Nanobody design against a Paenibacillus DDE-type integrase/transposase/recombinase

Target sequence: MDQKFKVNEPNKVWVADITYIRCTERRLYLASIMDLCTREIVGWRLGERMTTELVLGALDDAYAAKKPKRKVLHHSDRGSQYASDEYRKRLKTLR

Starting nanobody, numbered sequentially along the chain: QVQLQESGGGLVQAGGSLRLSCAASGNIFKGSIMGWYRQAPGKEREFVAAISSRQNAKYADSVKGRFTISRDNAKNTVYLQMNSLKPEDTAVYYCASLTKNYWGQGTQVTVSS

Backbone model:
């Protein structure tokens, strides 16, 4: 019934990722949310630690920027930050 | 086949200014977070600044208030305005796509006292 959205439409599928940015004097990580249709980064955060707060910040940034009216399907790798209770609860709140 | 090309480097006295430009191919630039890194002799590369396609910018603490990153999405070009330059800013400056992991060849900036 609710199977009308497609990967070829914006704000249907978002992909979360953390990228290590090589800096010898400081660790720097990019948490990002990418729209799979447009390939636009819709939310992002830089930080010196791979924390749940970093990935939550990127997720919240994406929702603030796009304010989707329909449910978004979320995909991520099996990073511990994405498996956290805090992240799962935030996803349920944001839908 | 250069996909990212920096320009605008040179020799400048302390307290001076330079503006760097980076021209990118559209497939690297569009939708990407673009940024600048620098590498001084004998040191490893360090982050300077990054900017999203939505014009949201972030800076390393060492350059905040002195450097400004900007982008022209129509020209697939990212800029770094560097003001109040110090000798410690001397480095090769690299343009990069942070999201697609492409790097330019670099441009030398030398700040003399």
């Amino acid at each position: 019934m609710d199977q009308k959205f497609k990967v070829n439409e914006p704000n249907k599928v978002w992909v979360a990722d953390i990228t290590y940015i090589r800096c010898t004097e400081r660790r720097l990580y990019l948490a990002s949310i990418m729209d799979l249709c447009t390939r636009e980064i819709v939310g992002w955060r830089l930080g010196e630690r791979m924390t749940t707060e970093l990935v939550l910040g990127a997720l919240d940034d994406a929702y603030a920027a796009k304010k989707p009216k329909r449910k978004v399907l979320h995909h991520s790798d099996r990073g511990s930050q994405y498996a956290s209770d805090e992240y799962r609860k935030r996803l349920k709140t944001l839908r | 086949q250069v996909q990212l090309q920096e320009s605008g480097g040179g020799l400048v006295q302390a307290g001076g200014s330079l503006r760097l430009s980076c021209a990118a191919s559209g497939n690297i630039f569009k939708g990407s977070i673009m940024g600048w890194y620098r590498q001084a002799p004998g040191k490893e590369r360090e982050f300077v600044a990054a900017i999203s396609s939505r014009q949201n910018a972030k800076y390393a603490d060492s350059v905040k208030g002195r450097f400004t990153i900007s982008r022209d999405n129509a020209k697939n070009t990212v800029y770094l305005q560097m003001n109040s330059l110090k000798p410690e800013d001397t480095a090769v400056y690299y343009c990069a796509s942070l999201t697609k992991n492409y790097w330019g060849q670099g441009t030398q900036v030398t700040v003399s006292s």

All structures and outcomes here are computed rather than measured, and real binding may differ.

1. For Lys58Leu, predicted binding to the target is lower than for the starting design. The binder's Lys58, in CDR2, lies against the target's Trp44 and Leu46, close to the like charge of the target's Arg45. Leucine removes that possible repulsion, but the variant has no reliable modelled pose, so its contacts cannot explain the loss. The starting design remains the working design.

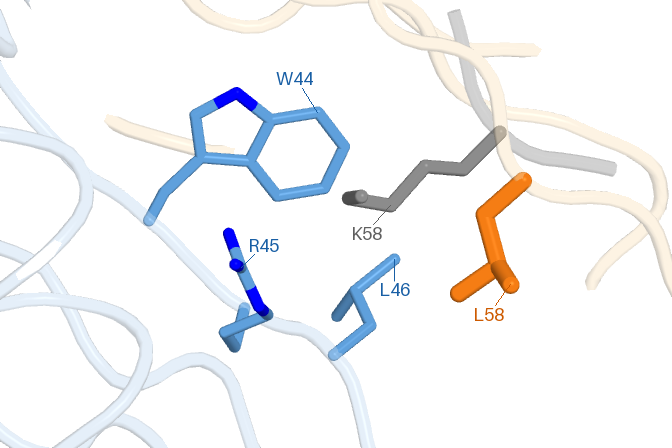
Lys58Leu beside the target's Trp44, Arg45 and Leu46, with the old side chain in gray, the new one in orange and target residues in blue. Throughout, dashed lines are the polar contacts of just the one model drawn; the text counts only contacts that most of the models share.

2. With Ile33Gly, the modelled complex seems much more loosely bound. The binder's Ile33, in CDR1, rests on a hydrophobic patch formed by the target's strand residues Leu30, Ile41 and Trp44. Glycine has no side chain to cover this patch, and the variant cannot be placed on the target with confidence. The loss suggests that Ile33 anchors the interface, and it stays.

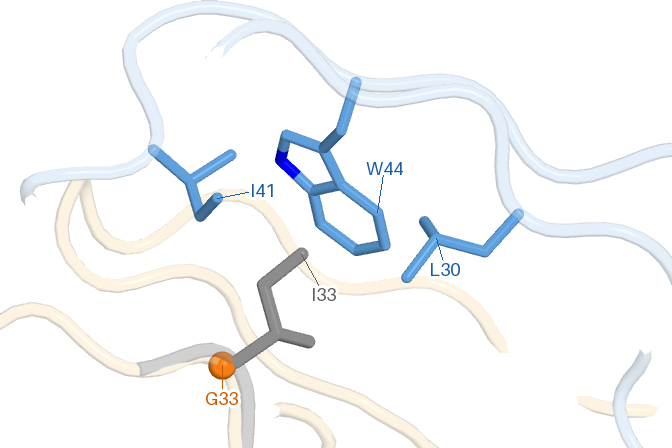
Ile33Gly, laid onto the earlier design's pose, with the target's Leu30, Ile41 and Trp44.

3. For the Thr99Asn variant, the predicted result is a gain in binding over the working design. At this CDR3 position, asparagine touches the target's Ile41 just as threonine does. The differences lie elsewhere: the binder's Ser53 gains a hydrogen bond to the target's Glu40, while its Ile33 loses contact with the target's Leu30. A small shift in seating may be responsible, but the contacts give no clear reason. Asn99 joins the working design.

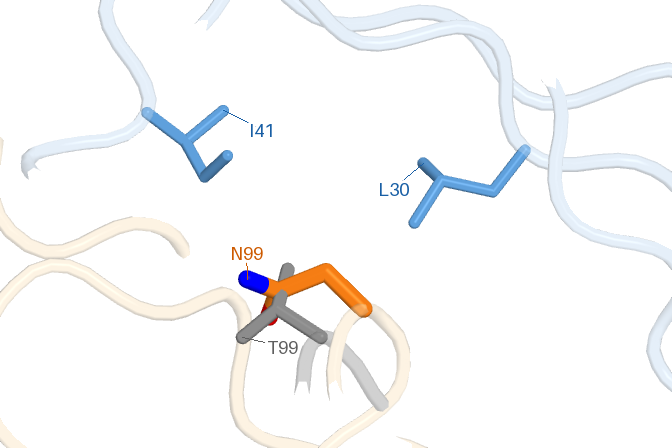
Thr99Asn with the target's Leu30 and Ile41.

4. For Asn56Gly, binding is predicted to be lower. The binder's Asn56, in CDR2, hydrogen-bonds to the target's Trp44, whereas glycine makes no consistent contact. The binder also loses the backbone hydrogen bond from its Gly31 to the target's Ile41, along with its Ser52 contact with Trp44 and its Asn99 contact with Ile41. Its Lys58 gains a salt bridge to the target's Asp61 and its Ile33 regains the target's Leu30, apparently without compensating. Asn56 is kept.

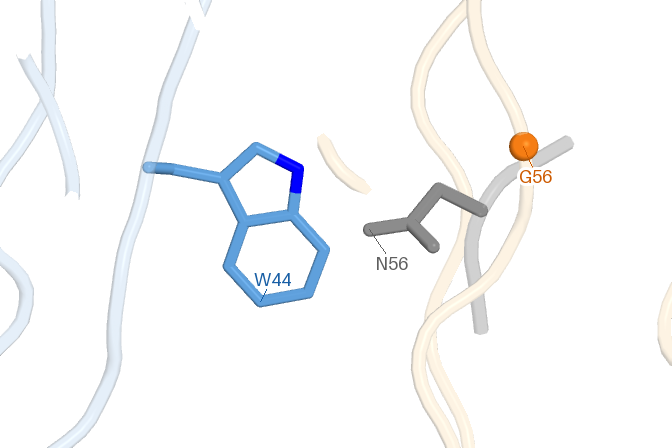
Asn56Gly with the target's Trp44.

5. With Ser52Met, the predicted complex seems far more loosely bound. The small Ser52 of the binder's CDR2 sits against the target's Trp44, while methionine contacts the target's Ile41 instead. The binder's Gly31 and Asn99 lose their hold on Ile41, and its Ser53 no longer bonds to the target's Glu40. Although other contacts appear, including a salt bridge from the binder's Glu44 to the target's Arg26, the longer side chain probably pushes a close-fitting region out of place. Ser52 stays.

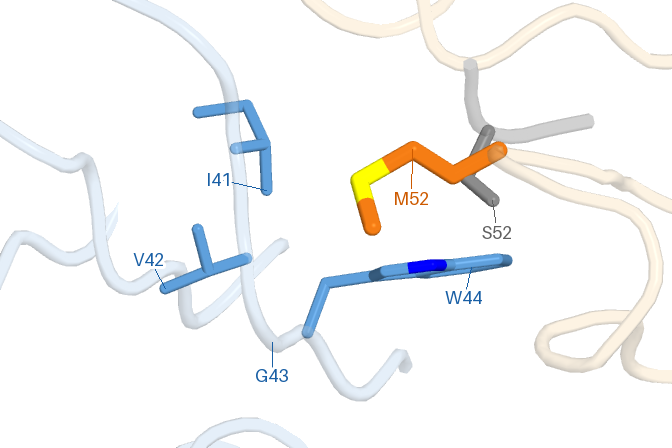
Ser52Met with the target's Ile41, Val42, Gly43 and Trp44.

6. For the Leu98Tyr variant, computed binding shows a gain over the working design. The binder's Leu98, in CDR3, touches the target's Ile21 and Leu46; tyrosine keeps Ile21 and trades Leu46 for Cys23, in the same target loop as Ile21. The binder's framework Arg45 also gains a hydrogen bond to the Cys23 backbone and settles against the target's Glu25, forming a salt bridge. The broad aromatic ring plausibly helps seat this loop against the framework. Tyr98 is carried forward.

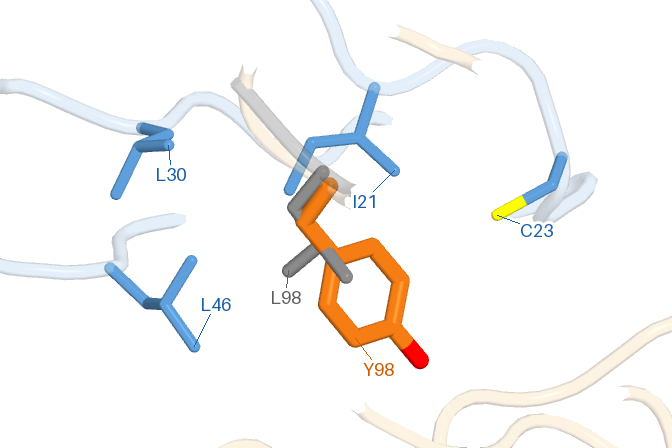
Leu98Tyr with the target's Ile21, Cys23, Leu30 and Leu46.

7. For Ser32Tyr, predicted binding is higher. The binder's Ser32, in CDR1, has no lasting contact with the target, but tyrosine reaches the target's Met34, whose flexible, sulfur-containing side chain suits an aromatic ring. The binder's Asn99 now hydrogen-bonds to the target's own Ser32, and the binder's Glu44 no longer sits close to the like charge of the target's Glu25. The added nonpolar contact and these adjustments may all contribute. The working design now holds Tyr32, Tyr98 and Asn99.

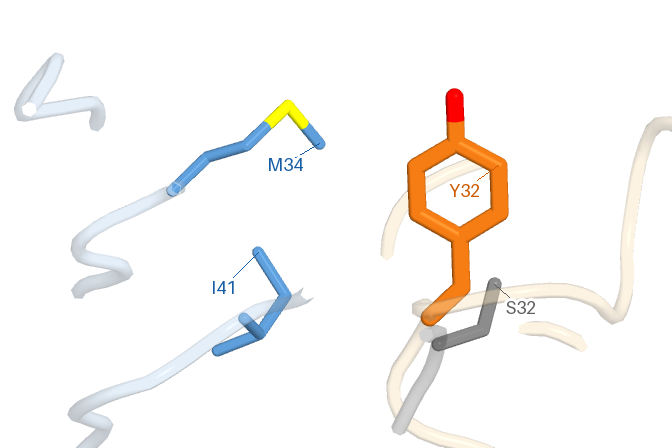
Ser32Tyr with the target's Met34 and Ile41.

8. With Asn99Gln, the modelled complex seems much more loosely bound. Glutamine offers the same amide group on a side chain one carbon longer. It lies against the target's Leu30 and Ile41 instead of hydrogen-bonding to the target's Ser32, and the binder's Tyr32 loses the target's Met34. The position appears to need an amide at just the right reach, so Asn99 remains.

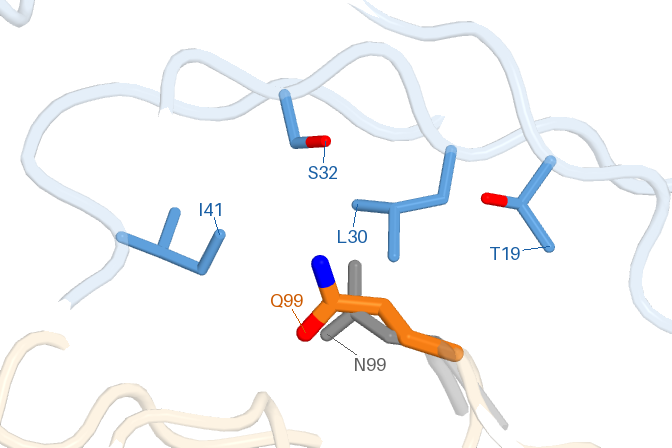
Asn99Gln with the target's Thr19, Leu30, Ser32 and Ile41.

9. For the Tyr98Leu variant, the prediction is a loss of binding relative to the working design. This replacement restores the original leucine, now with the binder's Tyr32 present. Leucine again touches the target's Ile21 and Leu46 rather than Ile21 and Cys23, and the binder's Arg45 loses its contact with the target's Thr24 and its salt bridge to Glu25. The reversal supports the inference that the ring helps the framework engage this loop. Tyr98 is retained.

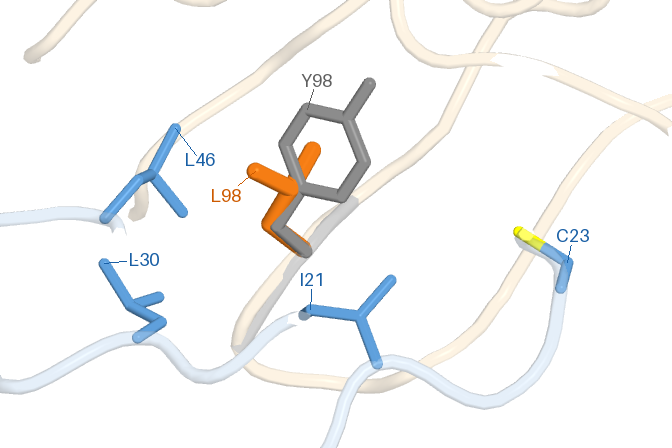
Tyr98Leu with the target's Ile21, Cys23, Leu30 and Leu46.

10. For Ile33Leu, computed binding is far lower. Leucine has the same size and a similar hydrophobicity but branches farther from the backbone, keeping the target's Leu30 and Trp44 while missing Ile41. The binder's Arg45 also loses its links to the target's Cys23, Thr24 and Glu25. Shape evidently matters on this patch, and a poorer fit may tilt the binder enough to disturb the framework contacts. Ile33 stays.

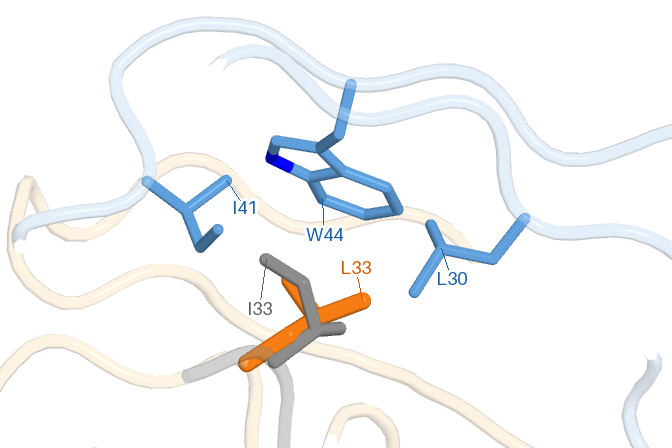
Ile33Leu with the target's Leu30, Ile41 and Trp44.

11. With Ile33Thr, the complex is predicted to be much more loosely bound. Threonine branches next to the backbone as isoleucine does, but it is smaller and would bring a hydroxyl to the target's Leu30, Ile41 and Trp44. No dependable pose emerges, so there are no new contacts to compare. Taken with glycine and leucine, this suggests that the patch needs both the nonpolar bulk and the shape of isoleucine. The working design is unchanged.

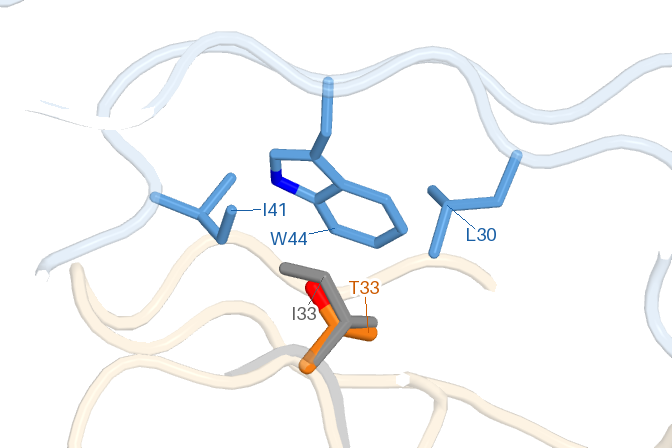
Ile33Thr, laid onto the earlier design's pose, with the target's Leu30, Ile41 and Trp44.

12. For the Asn56Pro variant, predicted binding shows a loss relative to the working design. The binder's Asn56 both rests against the target's Trp44 and hydrogen-bonds to it. Proline only grazes that residue, has no polar side-chain group and constrains the CDR2 backbone. A salt bridge appears between the binder's Arg54 and the target's Glu40, but seemingly does not make up the difference. Asn56 is kept.

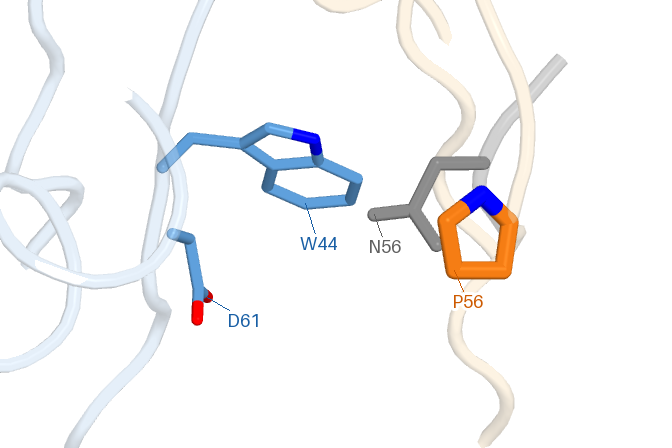
Asn56Pro with the target's Trp44 and Asp61.

13. For Ser52Trp, binding is expected to be much lower. Tryptophan gives up the serine's contact with the target's Trp44, lying against Glu40 and Ile41 and hydrogen-bonding to the Ile41 backbone. Meanwhile the binder's Gly31 and Arg45 lose their backbone hydrogen bonds to the target's Ile41 and Glu25, respectively, and its Tyr32 leaves the target's Met34. As with methionine, a large side chain seems to make its own contacts at the expense of the surrounding fit. Ser52 remains.

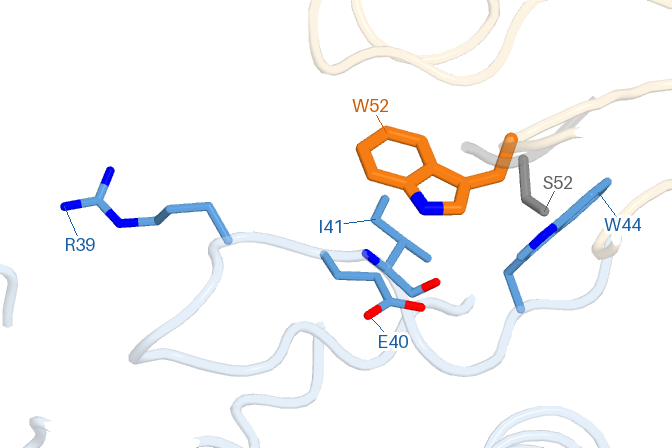
Ser52Trp with the target's Arg39, Glu40, Ile41 and Trp44.

14. With Asn56Lys, the modelled complex seems about as tightly bound as the working design. Lysine gives up the asparagine's contacts with the target's Trp44 and forms a salt bridge with Asp61, on a target helix. One polar interaction appears to stand in for another, which would explain why lysine is tolerated where glycine and proline are not. With no clear gain, the working design keeps Asn56.

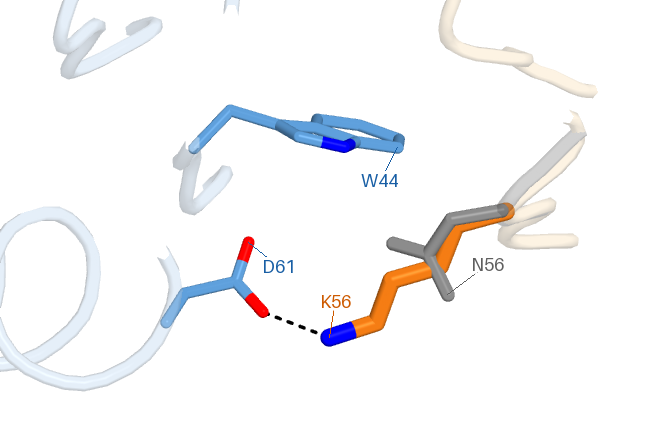
Asn56Lys with the target's Trp44 and Asp61.

15. For the Gly31Tyr variant, the computed result is a large loss of binding relative to the working design. The binder's Gly31, in CDR1, forms a backbone-to-backbone hydrogen bond with the target's Ile41; tyrosine loses this and leans on the target's Arg39. The binder's Tyr37 gains the target's Ile21, but its Tyr32 loses Met34 and its Arg45 loses Cys23 and Thr24. Glycine probably permits a close approach or backbone conformation that tyrosine cannot match. Gly31 stays.

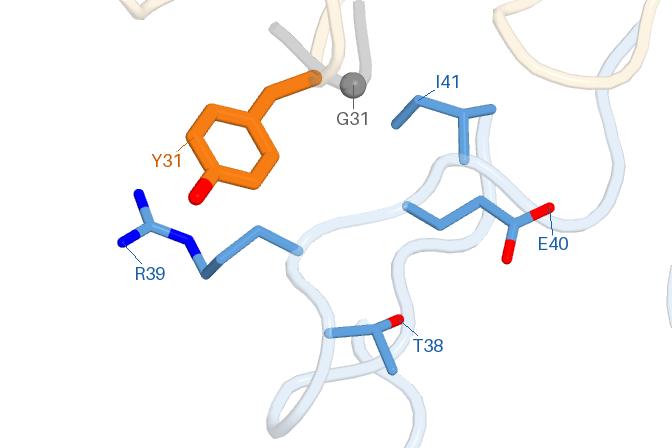
Gly31Tyr with the target's Thr38, Arg39, Glu40 and Ile41.

16. For Gly31Asn, predicted binding is far lower. Asparagine touches the target's Ile41, but the backbone hydrogen bond moves from Ile41 to Arg39. The binder's Lys30, Lys58 and Asn99 gain contacts with the target's Glu40, Asp61 and Leu30, respectively. However, its Tyr32 loses the target's Met34, and its Arg45 and Ser53 lose their hydrogen bonds to the target's Cys23 and Glu40. Even a modest side chain seems to shift CDR1 along the target strand, so Gly31 is retained.

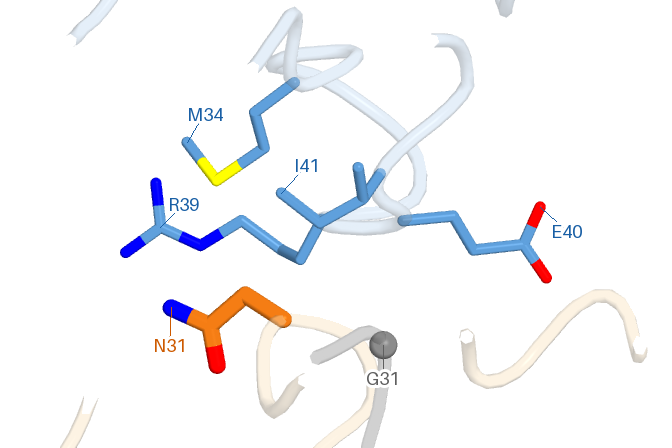
Gly31Asn with the target's Met34, Arg39, Glu40 and Ile41.

The best design is the one reached in trial 7, carrying Ser32Tyr, Leu98Tyr and Thr99Asn. It is predicted to bind far better than the starting design, and its interface is modelled with confidence.

Final sequence: QVQLQESGGGLVQAGGSLRLSCAASGNIFKGYIMGWYRQAPGKEREFVAAISSRQNAKYADSVKGRFTISRDNAKNTVYLQMNSLKPEDTAVYYCASYNKNYWGQGTQVTVSS

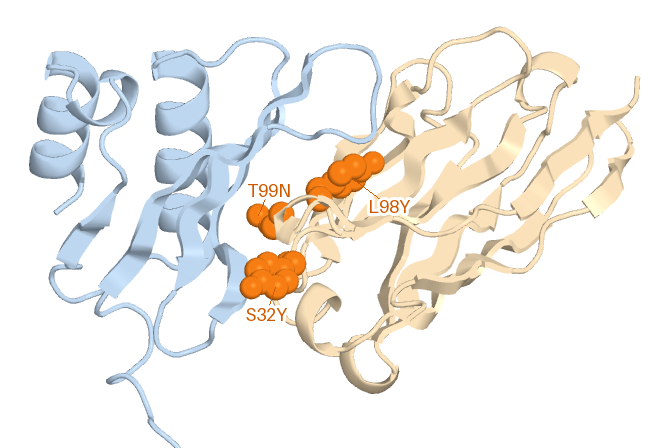
The whole final complex, with the target in pale blue, the binder in pale orange and the side chains that differ from the start as orange spheres.

Against this target, the predictions favor a close fit over the hydrophobic patch of Leu30, Ile41 and Trp44. The binder does best with isoleucine at position 33 to cover it, glycine at 31 to pair with the target's Ile41 backbone, and a small residue such as serine at 52 against Trp44. Beside that core, tyrosine at binder position 32 reaches the target's Met34, and asparagine at 99 bonds to the target's Ser32. Binder position 56 favors a polar side chain with a partner, either asparagine for the target's Trp44 or lysine for its Asp61, and lysine is preferred to leucine at 58.

The other favored site is the target's loop from Ile21 to Glu25, met by the binder's Tyr98 and framework Arg45. The binder's Tyr37, Asn101 and Trp103 also touch this loop, and its Phe47 covers the target's Leu28 and Leu46, though these positions and Arg45 are untested by replacement. The predictions argue against adding a side chain at binder position 31, adding bulk at 52, or placing glycine or proline at 56. They also warn against assuming that a close chemical relative is safe, since leucine at 33 and glutamine at 99 each bring a large predicted loss.